Scientist: The target is a nuclear transport factor 2 family protein from a Myxococcales bacterium.

Target sequence: MTETTHPAVLASMNSAKFAMAGDKQSWLSLFDDDAFLADPVGPSPFDPSGNGQRGKAAIEGFWDKAIGRSKLTIVASQRIPCANTCAAVLQVTNDLGGGKQTVVDMVGIYEVNDAGKLVSLRVHWSWDQLVAQLKAMGMM

Starting nanobody, numbered sequentially: DVQLQASGGGSVQAGGSLRLSCVASQNVQLFYFLGWYRQVPGSQRERVALIVFDETYLAGSVEGRFTISRDNAKNSIYLQMNNLKPEDSAVYYCRAYKGGFYWGQGTQVTVSS

Modelled complex:
């Protein structure tokens, strides 16, 4: 008997897979047309208002600004399904080349619709954790 | 190998303006970190302005007077320097990071009293 992976768990797994592969079109295909993305949640340099990115055009802009310029390794220590959501505990490494990298702890909350498409992705992580590492490496 | 070509230096009176340009041999959109540094003889290079993941950071001594920007279509970064002071006189260098630090050649800025 073959068990099907929970749809929100699958969305989390595929999000990491396509981000690590640099596969923009497959990553965007995970989202519903009216989906919401906050990464990180709340006001930050990526999103000064803290209102997030709504719709595929805004979500594509986030890819181009952040993910598409990065060389990421994403390791999940837990993926916890509940109803139509998944909470994922992640460690995200960005390889900057030249023996330098950043490592940021994250929690992502993935919500899917009945078709298994993401309607919401909210990622919690510390901008200060990133900045401290960049300063230590002489980049800031 | 990344090559950077800085230009736009010159002599101006105090209160004047200059715009420095730095043209990269690769698409500047691909760099995580871009910036301008300056050096007076006998001193180490000091940070003037950075772009870090599209966010700009300015040294306190130039905040409100200098602006850093990027033009992806022209493969360039710029330093707009307004209200120049004699203490801004230095050789200015652009820097990029892509698997290592790369420096442009210097362009001299001289501000007379």
């Amino acid at each position: 008997m073959t068990e099907t992976t929970h749809p929100a768990v699958l969305a989390s797994m595929n999000s990491a897979k396509f981000a690590m592969a640099g596969d923009k079109q497959s990553w965007l295909s995970l989202f519903d047309d009216d989906a919401f993305l906050a990464d990180p949640v709340g006001p930050s340099p990526f999103d000064p208002s803290g209102n997030g990115q709504r719709g595929k055009a805004a979500i594509e802009g986030f890819w181009d600004k952040a993910i598409g310029r990065s060389k990421l390794t994403i390791v999940a220590s837990q993926r916890i399904p509940c109803a139509n959501t998944c909470a994922a505990v992640l460690q995200v490494t960005n390889d900057l080349g030249g023996g330098k990298q950043t490592v940021v702890d994250m929690v992502g909350i993935y919500e899917v619709n009945d078709a298994g498409k993401l309607v919401s992705l909210r990622v919690h992580w510390s901008w200060d954790q990133l900045v401290a590492q960049l300063k230590a490496m002489g980049m800031m | 190998d990344v090559q950077l070509q800085a230009s736009g230096g010159g002599s101006v009176q105090a209160g004047g303006s200059l715009r420095l340009s730095c043209v990269a041999s690769q698409n500047v959109q691909l760099f995580y970190f871009l910036g301008w540094y300056r050096q007076v003889p006998g001193s180490q290079r000091e940070r003037v302005a950075l772009i870090v993941f599209d966010e700009t950071y300015l040294a306190g001594s130039v905040e409100g007077r200098f602006t850093i920007s990027r033009d992806n279509a022209k493969n360039s970064i710029y330093l707009q320097m307004n209200n120049l002071k004699p203490e801004d006189s230095a050789v200015y260098y652009c820097r990029a990071y892509k698997g290592g630090f790369y420096w442009g050649q210097g362009t001299q800025v001289t501000v007379s009293s």

All structures and binding outcomes here are computed, and none are measured.

Is E55A, in the binder's CDR2, deleterious to binding?

Colleague: No, it is predicted to be advantageous, and becomes the best design so far. Alanine keeps the contact with target P45 but gives up a salt bridge to target K65. Binder Y57 and R95 gain hydrogen bonds to target W127 and the M139 backbone, so a smaller side chain may let its neighbours settle better.

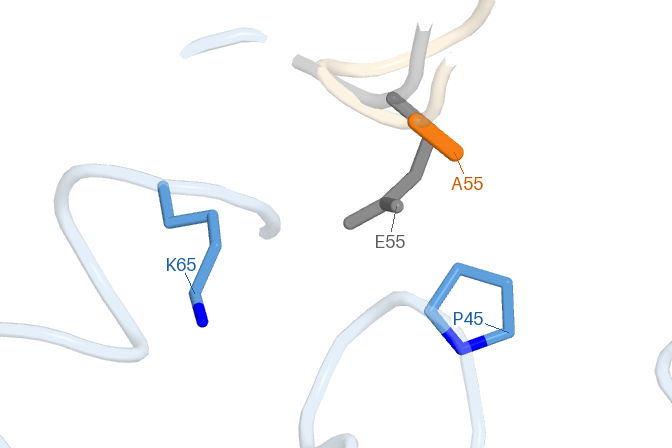
E55A near target P45 and K65, with the old side chain gray, the new one orange and target residues blue. Throughout, dashed lines are the polar contacts of just the one model drawn; only those that persist from model to model count as bonds in the text.

Scientist: Does Y97R, in CDR3, leave the target bound more firmly than the best design so far does?

Colleague: No, far less firmly in the prediction. Tyrosine lies against target L96, K100 and M139 and hydrogen-bonds to the G97 backbone. With arginine, the binder cannot be placed reliably, so its new contacts are unknown.

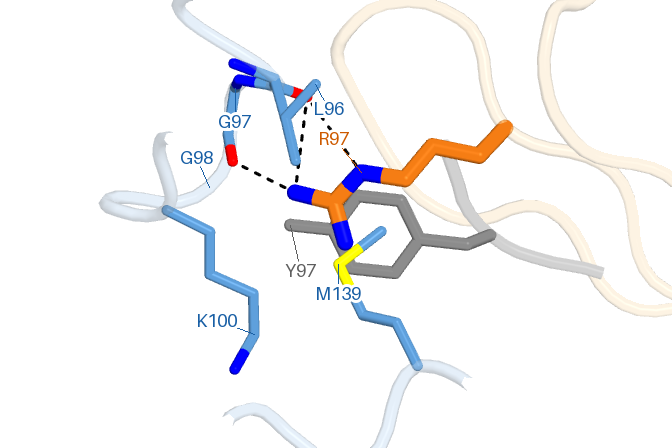
Y97R with target L96, G97, K100 and M139.

Scientist: True or false: F31Y, in CDR1, strengthens binding.

Colleague: False; predicted binding is essentially unchanged. Either ring only grazes target R69. Binder R95 loses a hydrogen bond to the target's G138 backbone at no evident cost.

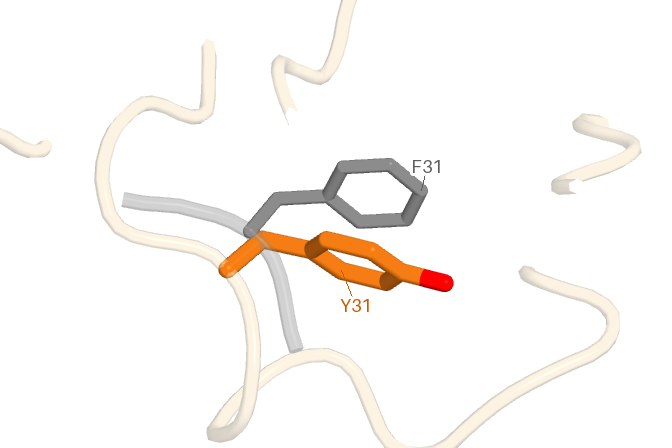
F31Y, with no target residue close enough to draw.

Scientist: Would you expect Y32D, next door, to loosen the binder's hold?

Colleague: No, the modelled hold is about the same. Tyrosine hydrogen-bonds to the backbone of target R69 and S70 and rests against R69 and L96. Aspartate merely brushes those last two, but a new hydrogen bond from binder F31's backbone to target R69 may compensate.

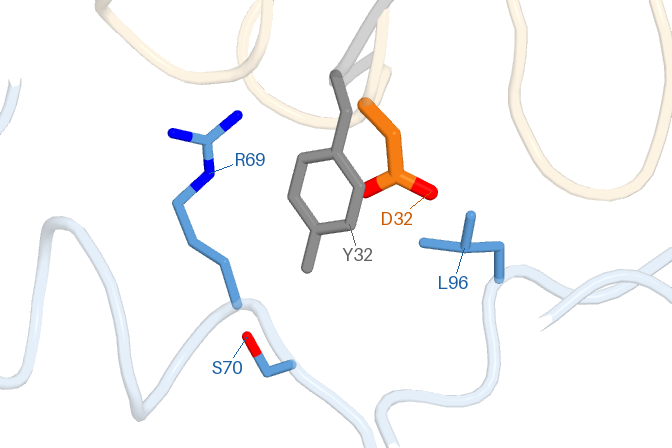
Y32D with target R69, S70 and L96.

Scientist: Is Y57R, in CDR2, deleterious?

Colleague: Yes, it is predicted to be. Arginine still meets target M140 but loses tyrosine's hydrogen bond to target W127, and binder R95 loses its bond to the target's M139 backbone. A flexible, charged chain probably suits this greasy patch poorly.

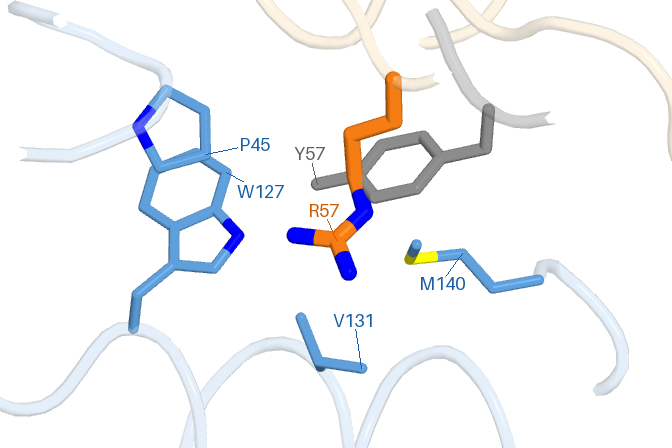
Y57R with target W127, V131 and M140.

Scientist: I'm curious whether F53L, also in CDR2, holds the target more firmly.

Colleague: No, less firmly, as modelled. Phenylalanine touches target F46 and L134, while leucine reaches only F46, and binder Y32 loses its contacts with target R69. The larger ring seems needed to fill this hydrophobic space.

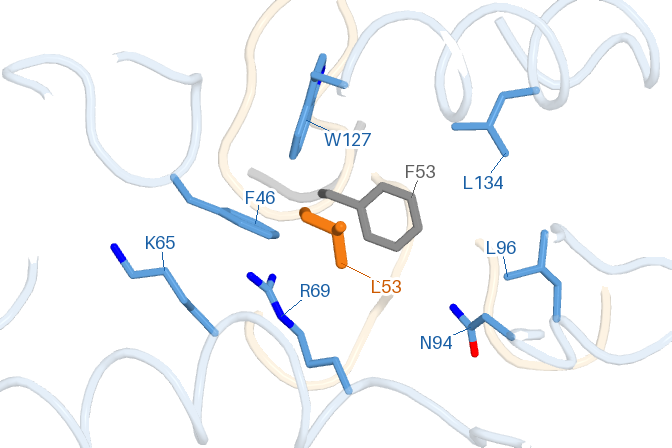
F53L with target F46, R69 and L134.

Scientist: True or false: G99F, in CDR3, strengthens binding.

Colleague: False; computed binding gets weaker. The new ring presses on target L96 and G97, which glycine only skims. But binder Y97 loses contact with target K100, Y32 its packing against target R69, and R95 its bond to the target's G138 backbone. The bulk may displace better contacts.

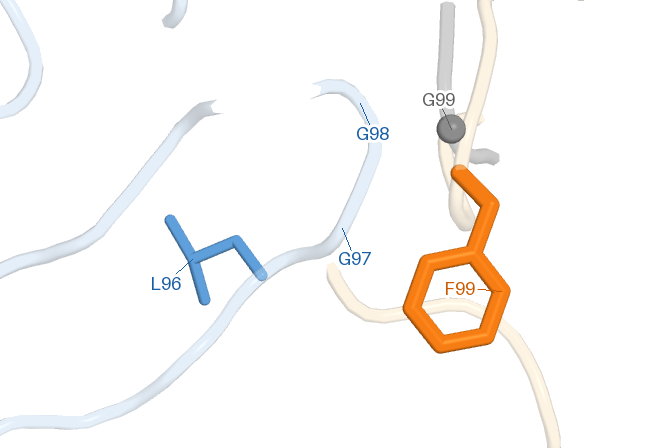
G99F with target L96, G97 and G98.

Scientist: Would you expect Y32I to loosen the hold?

Colleague: No, it is predicted to tighten it greatly, and is now the best design so far. Isoleucine stays against target R69, giving up tyrosine's hydrogen bonds and its contact with target L96. Binder Q29 gains a hydrogen bond to the target's D64 backbone and F53 reaches target A66, though R95 loses its bond to target G138. Since aspartate brought no gain, a side chain that is both compact and nonpolar may seat the loops better.

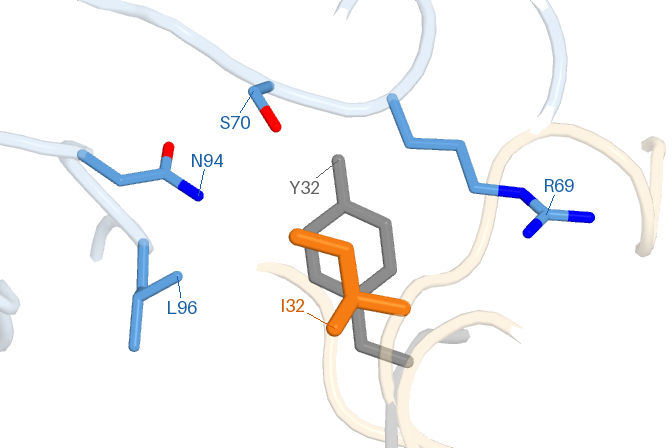
Y32I with target R69, S70 and L96.

Scientist: Is F101V, in CDR3, deleterious?

Colleague: No, it is predicted to be neutral, and is not kept. Phenylalanine leans on target M139, whereas valine makes no lasting contact. Binder framework residue R47 gains contact with target M140, which may offset that.

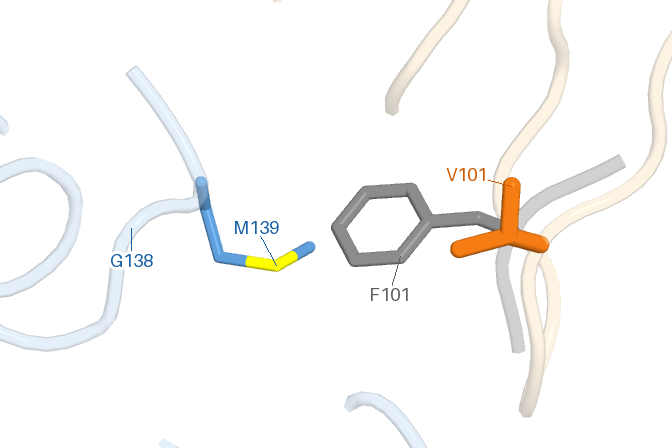
F101V with target G138 and M139.

Scientist: With I32 beside it, does F31Y hold the target more firmly?

Colleague: No, about as firmly in the model. Both rings still only skirt target R69. Binder G99 gains a backbone hydrogen bond with target L96 and R47 meets target M140, while Q29 loses its bond to target D64.

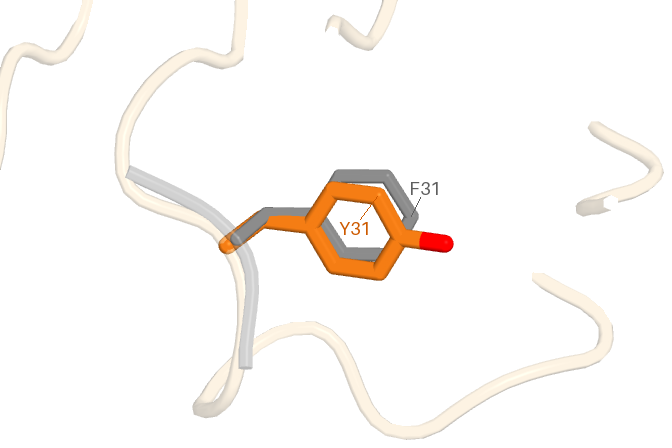
F31Y, with no target residue near enough to show.

Scientist: True or false: Y57W strengthens binding.

Colleague: False; predicted binding gets much weaker. Tryptophan keeps neither the hydrogen bond to target W127 nor steady contact with target M140, and binder Q29 loses its bond to target D64. New contacts from binder R47, R95 and F101 do not make up for it. The bigger ring probably fails to fit.

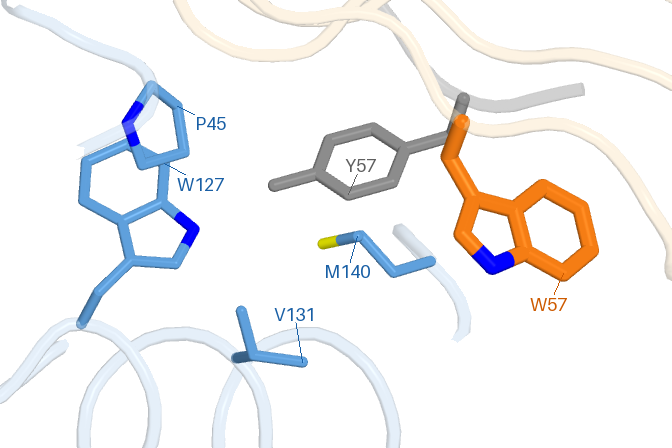
Y57W with target W127, V131 and M140.

Scientist: Would you expect D54E, in CDR2, to loosen the hold?

Colleague: No, the modelled hold tightens, making this the best design so far. Glutamate preserves the salt bridge to target R69 and adds contact with target P45, F46 and K65, while binder R47 meets target M140. The extra methylene apparently lets it lie along the surface while still pairing its charge.

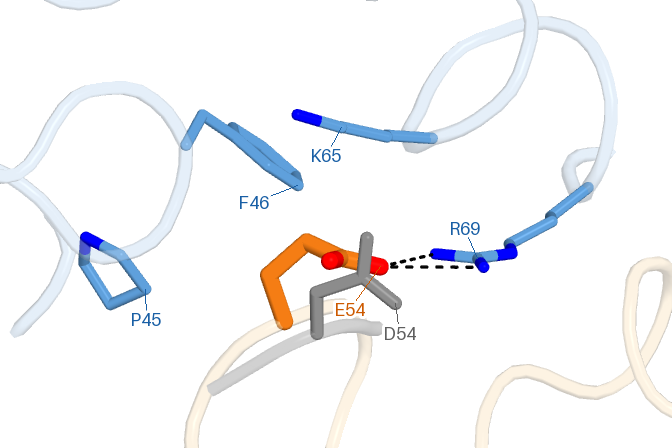
D54E with target P45, F46, K65 and R69.

Scientist: Is Y97L deleterious?

Colleague: Yes, according to the prediction. Leucine makes only glancing contact with target L96 and M139, losing both K100 and the hydrogen bond to G97. Being hydrophobic seems insufficient without tyrosine's reach and hydroxyl.

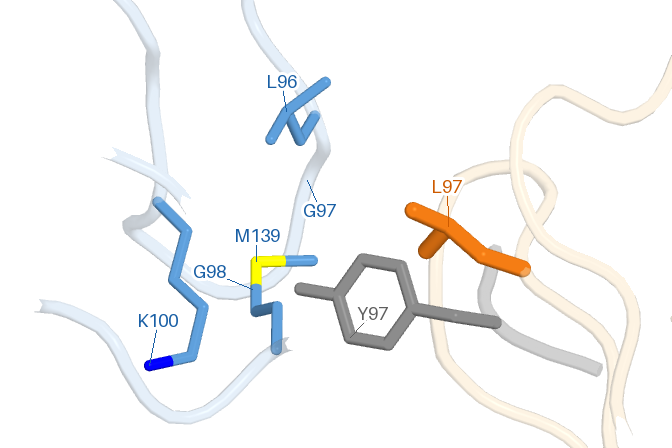
Y97L with target L96, G97, K100 and M139.

Scientist: I'd like to know whether F33R, in CDR1, holds the target more firmly.

Colleague: No, far less firmly, as computed. Phenylalanine nestles among target L96, L134 and M139. Arginine keeps only M139, adding a hydrogen bond to its backbone, while binder Q29 loses its bonds to target D64 and R69, and I32 comes off R69. A charge in this nonpolar cluster likely unsettles the whole loop.

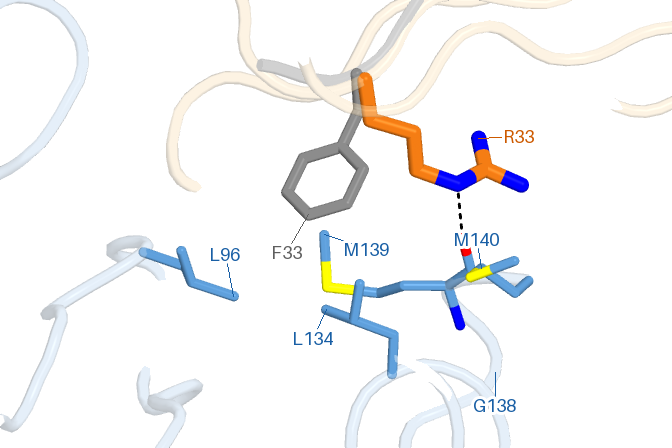
F33R with target L96, L134 and M139.

Scientist: True or false: Y97R strengthens binding now that I32 and E54 are present.

Colleague: False; modelled binding gets weaker. Arginine retains the hydrogen bond to the target's G97 backbone and touches M139, but loses L96 and K100, and binder F101 leaves target M139. Taken with leucine, this suggests the position needs both the ring's packing and its hydrogen bond.

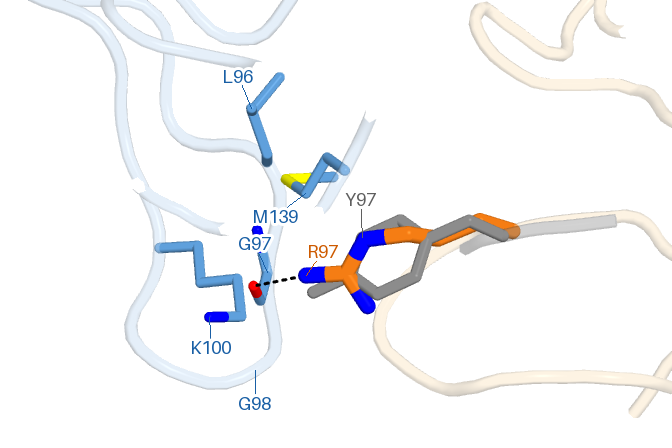
Y97R beside target L96, G97, K100 and M139.

Scientist: Would you expect Y57I to loosen the hold?

Colleague: Yes, it loosens greatly in the prediction. Isoleucine touches target W127 and M140, but its side chain cannot hydrogen-bond. Binder A55 and R95 gain contacts, while Q29 loses its bonds to target D64 and R69, and F53 leaves R69. Arginine, tryptophan and isoleucine all forfeit the bond to target W127, which suggests that it matters.

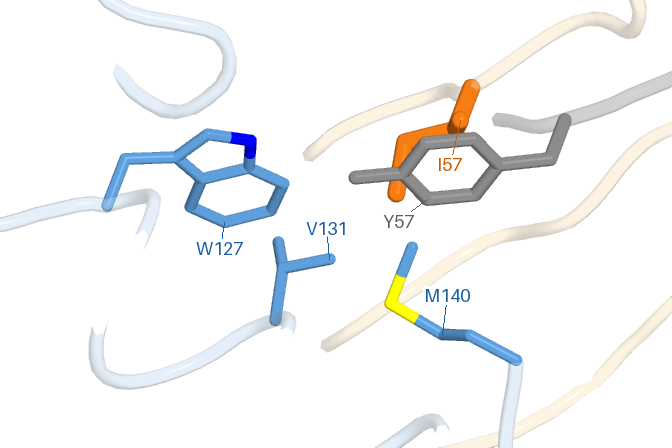
Y57I with target W127, V131 and M140.

Scientist: Is F31Y deleterious alongside E54?

Colleague: No, it is again predicted to be neutral, and is not kept. Either ring sits at the fringe of target R69, so the hydroxyl seems to have little to engage.

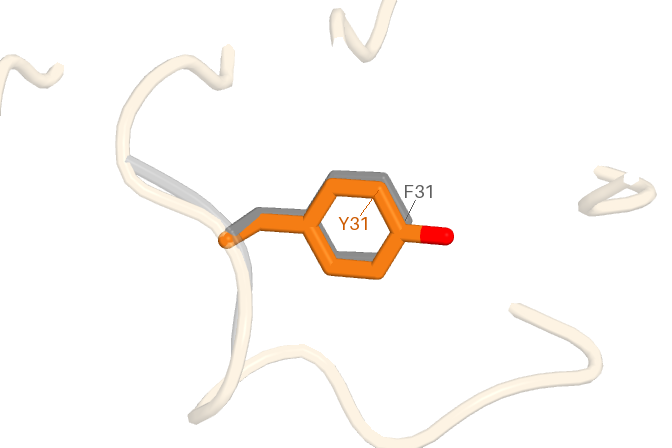
F31Y, with no target residue within drawing distance.

Scientist: Which design is best overall?

Colleague: The one carrying E55A, Y32I and D54E. It is predicted to bind far better than the start, with a confidently modelled interface.

Its sequence is: DVQLQASGGGSVQAGGSLRLSCVASQNVQLFIFLGWYRQVPGSQRERVALIVFEATYLAGSVEGRFTISRDNAKNSIYLQMNNLKPEDSAVYYCRAYKGGFYWGQGTQVTVSS

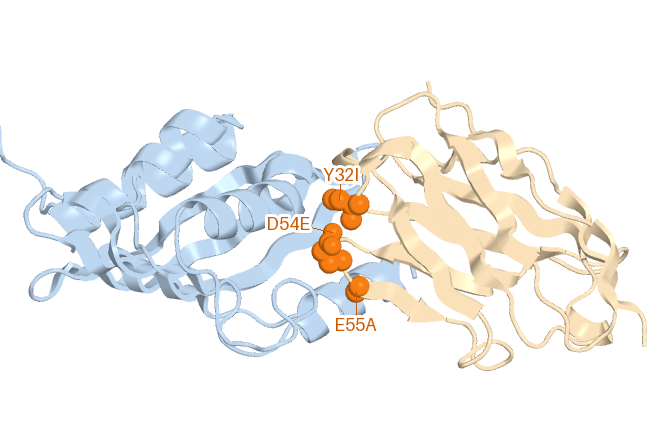
The whole final complex, with the target pale blue, the binder pale orange and the changed side chains as orange spheres.

Scientist: What does this target want from a binder?

Colleague: The predictions favor aromatic rings on its hydrophobic surfaces: binder F33 against target L96, L134 and M139, and binder F53 against target F46 and W127. They favor tyrosine at binder 57 and 97, combining packing with hydrogen bonds to target W127 and the G97 backbone.

Around target R69 and P45, they favor compact, nonpolar isoleucine at binder 32, glutamate at 54 for a salt bridge with added packing, and a small alanine at 55. Binder 31 tolerates either ring tried, and 101 tolerates valine.

They disfavor arginine at binder 33, 57 or 97, leucine at 53 or 97, tryptophan or isoleucine at 57, and a bulky ring in place of glycine 99.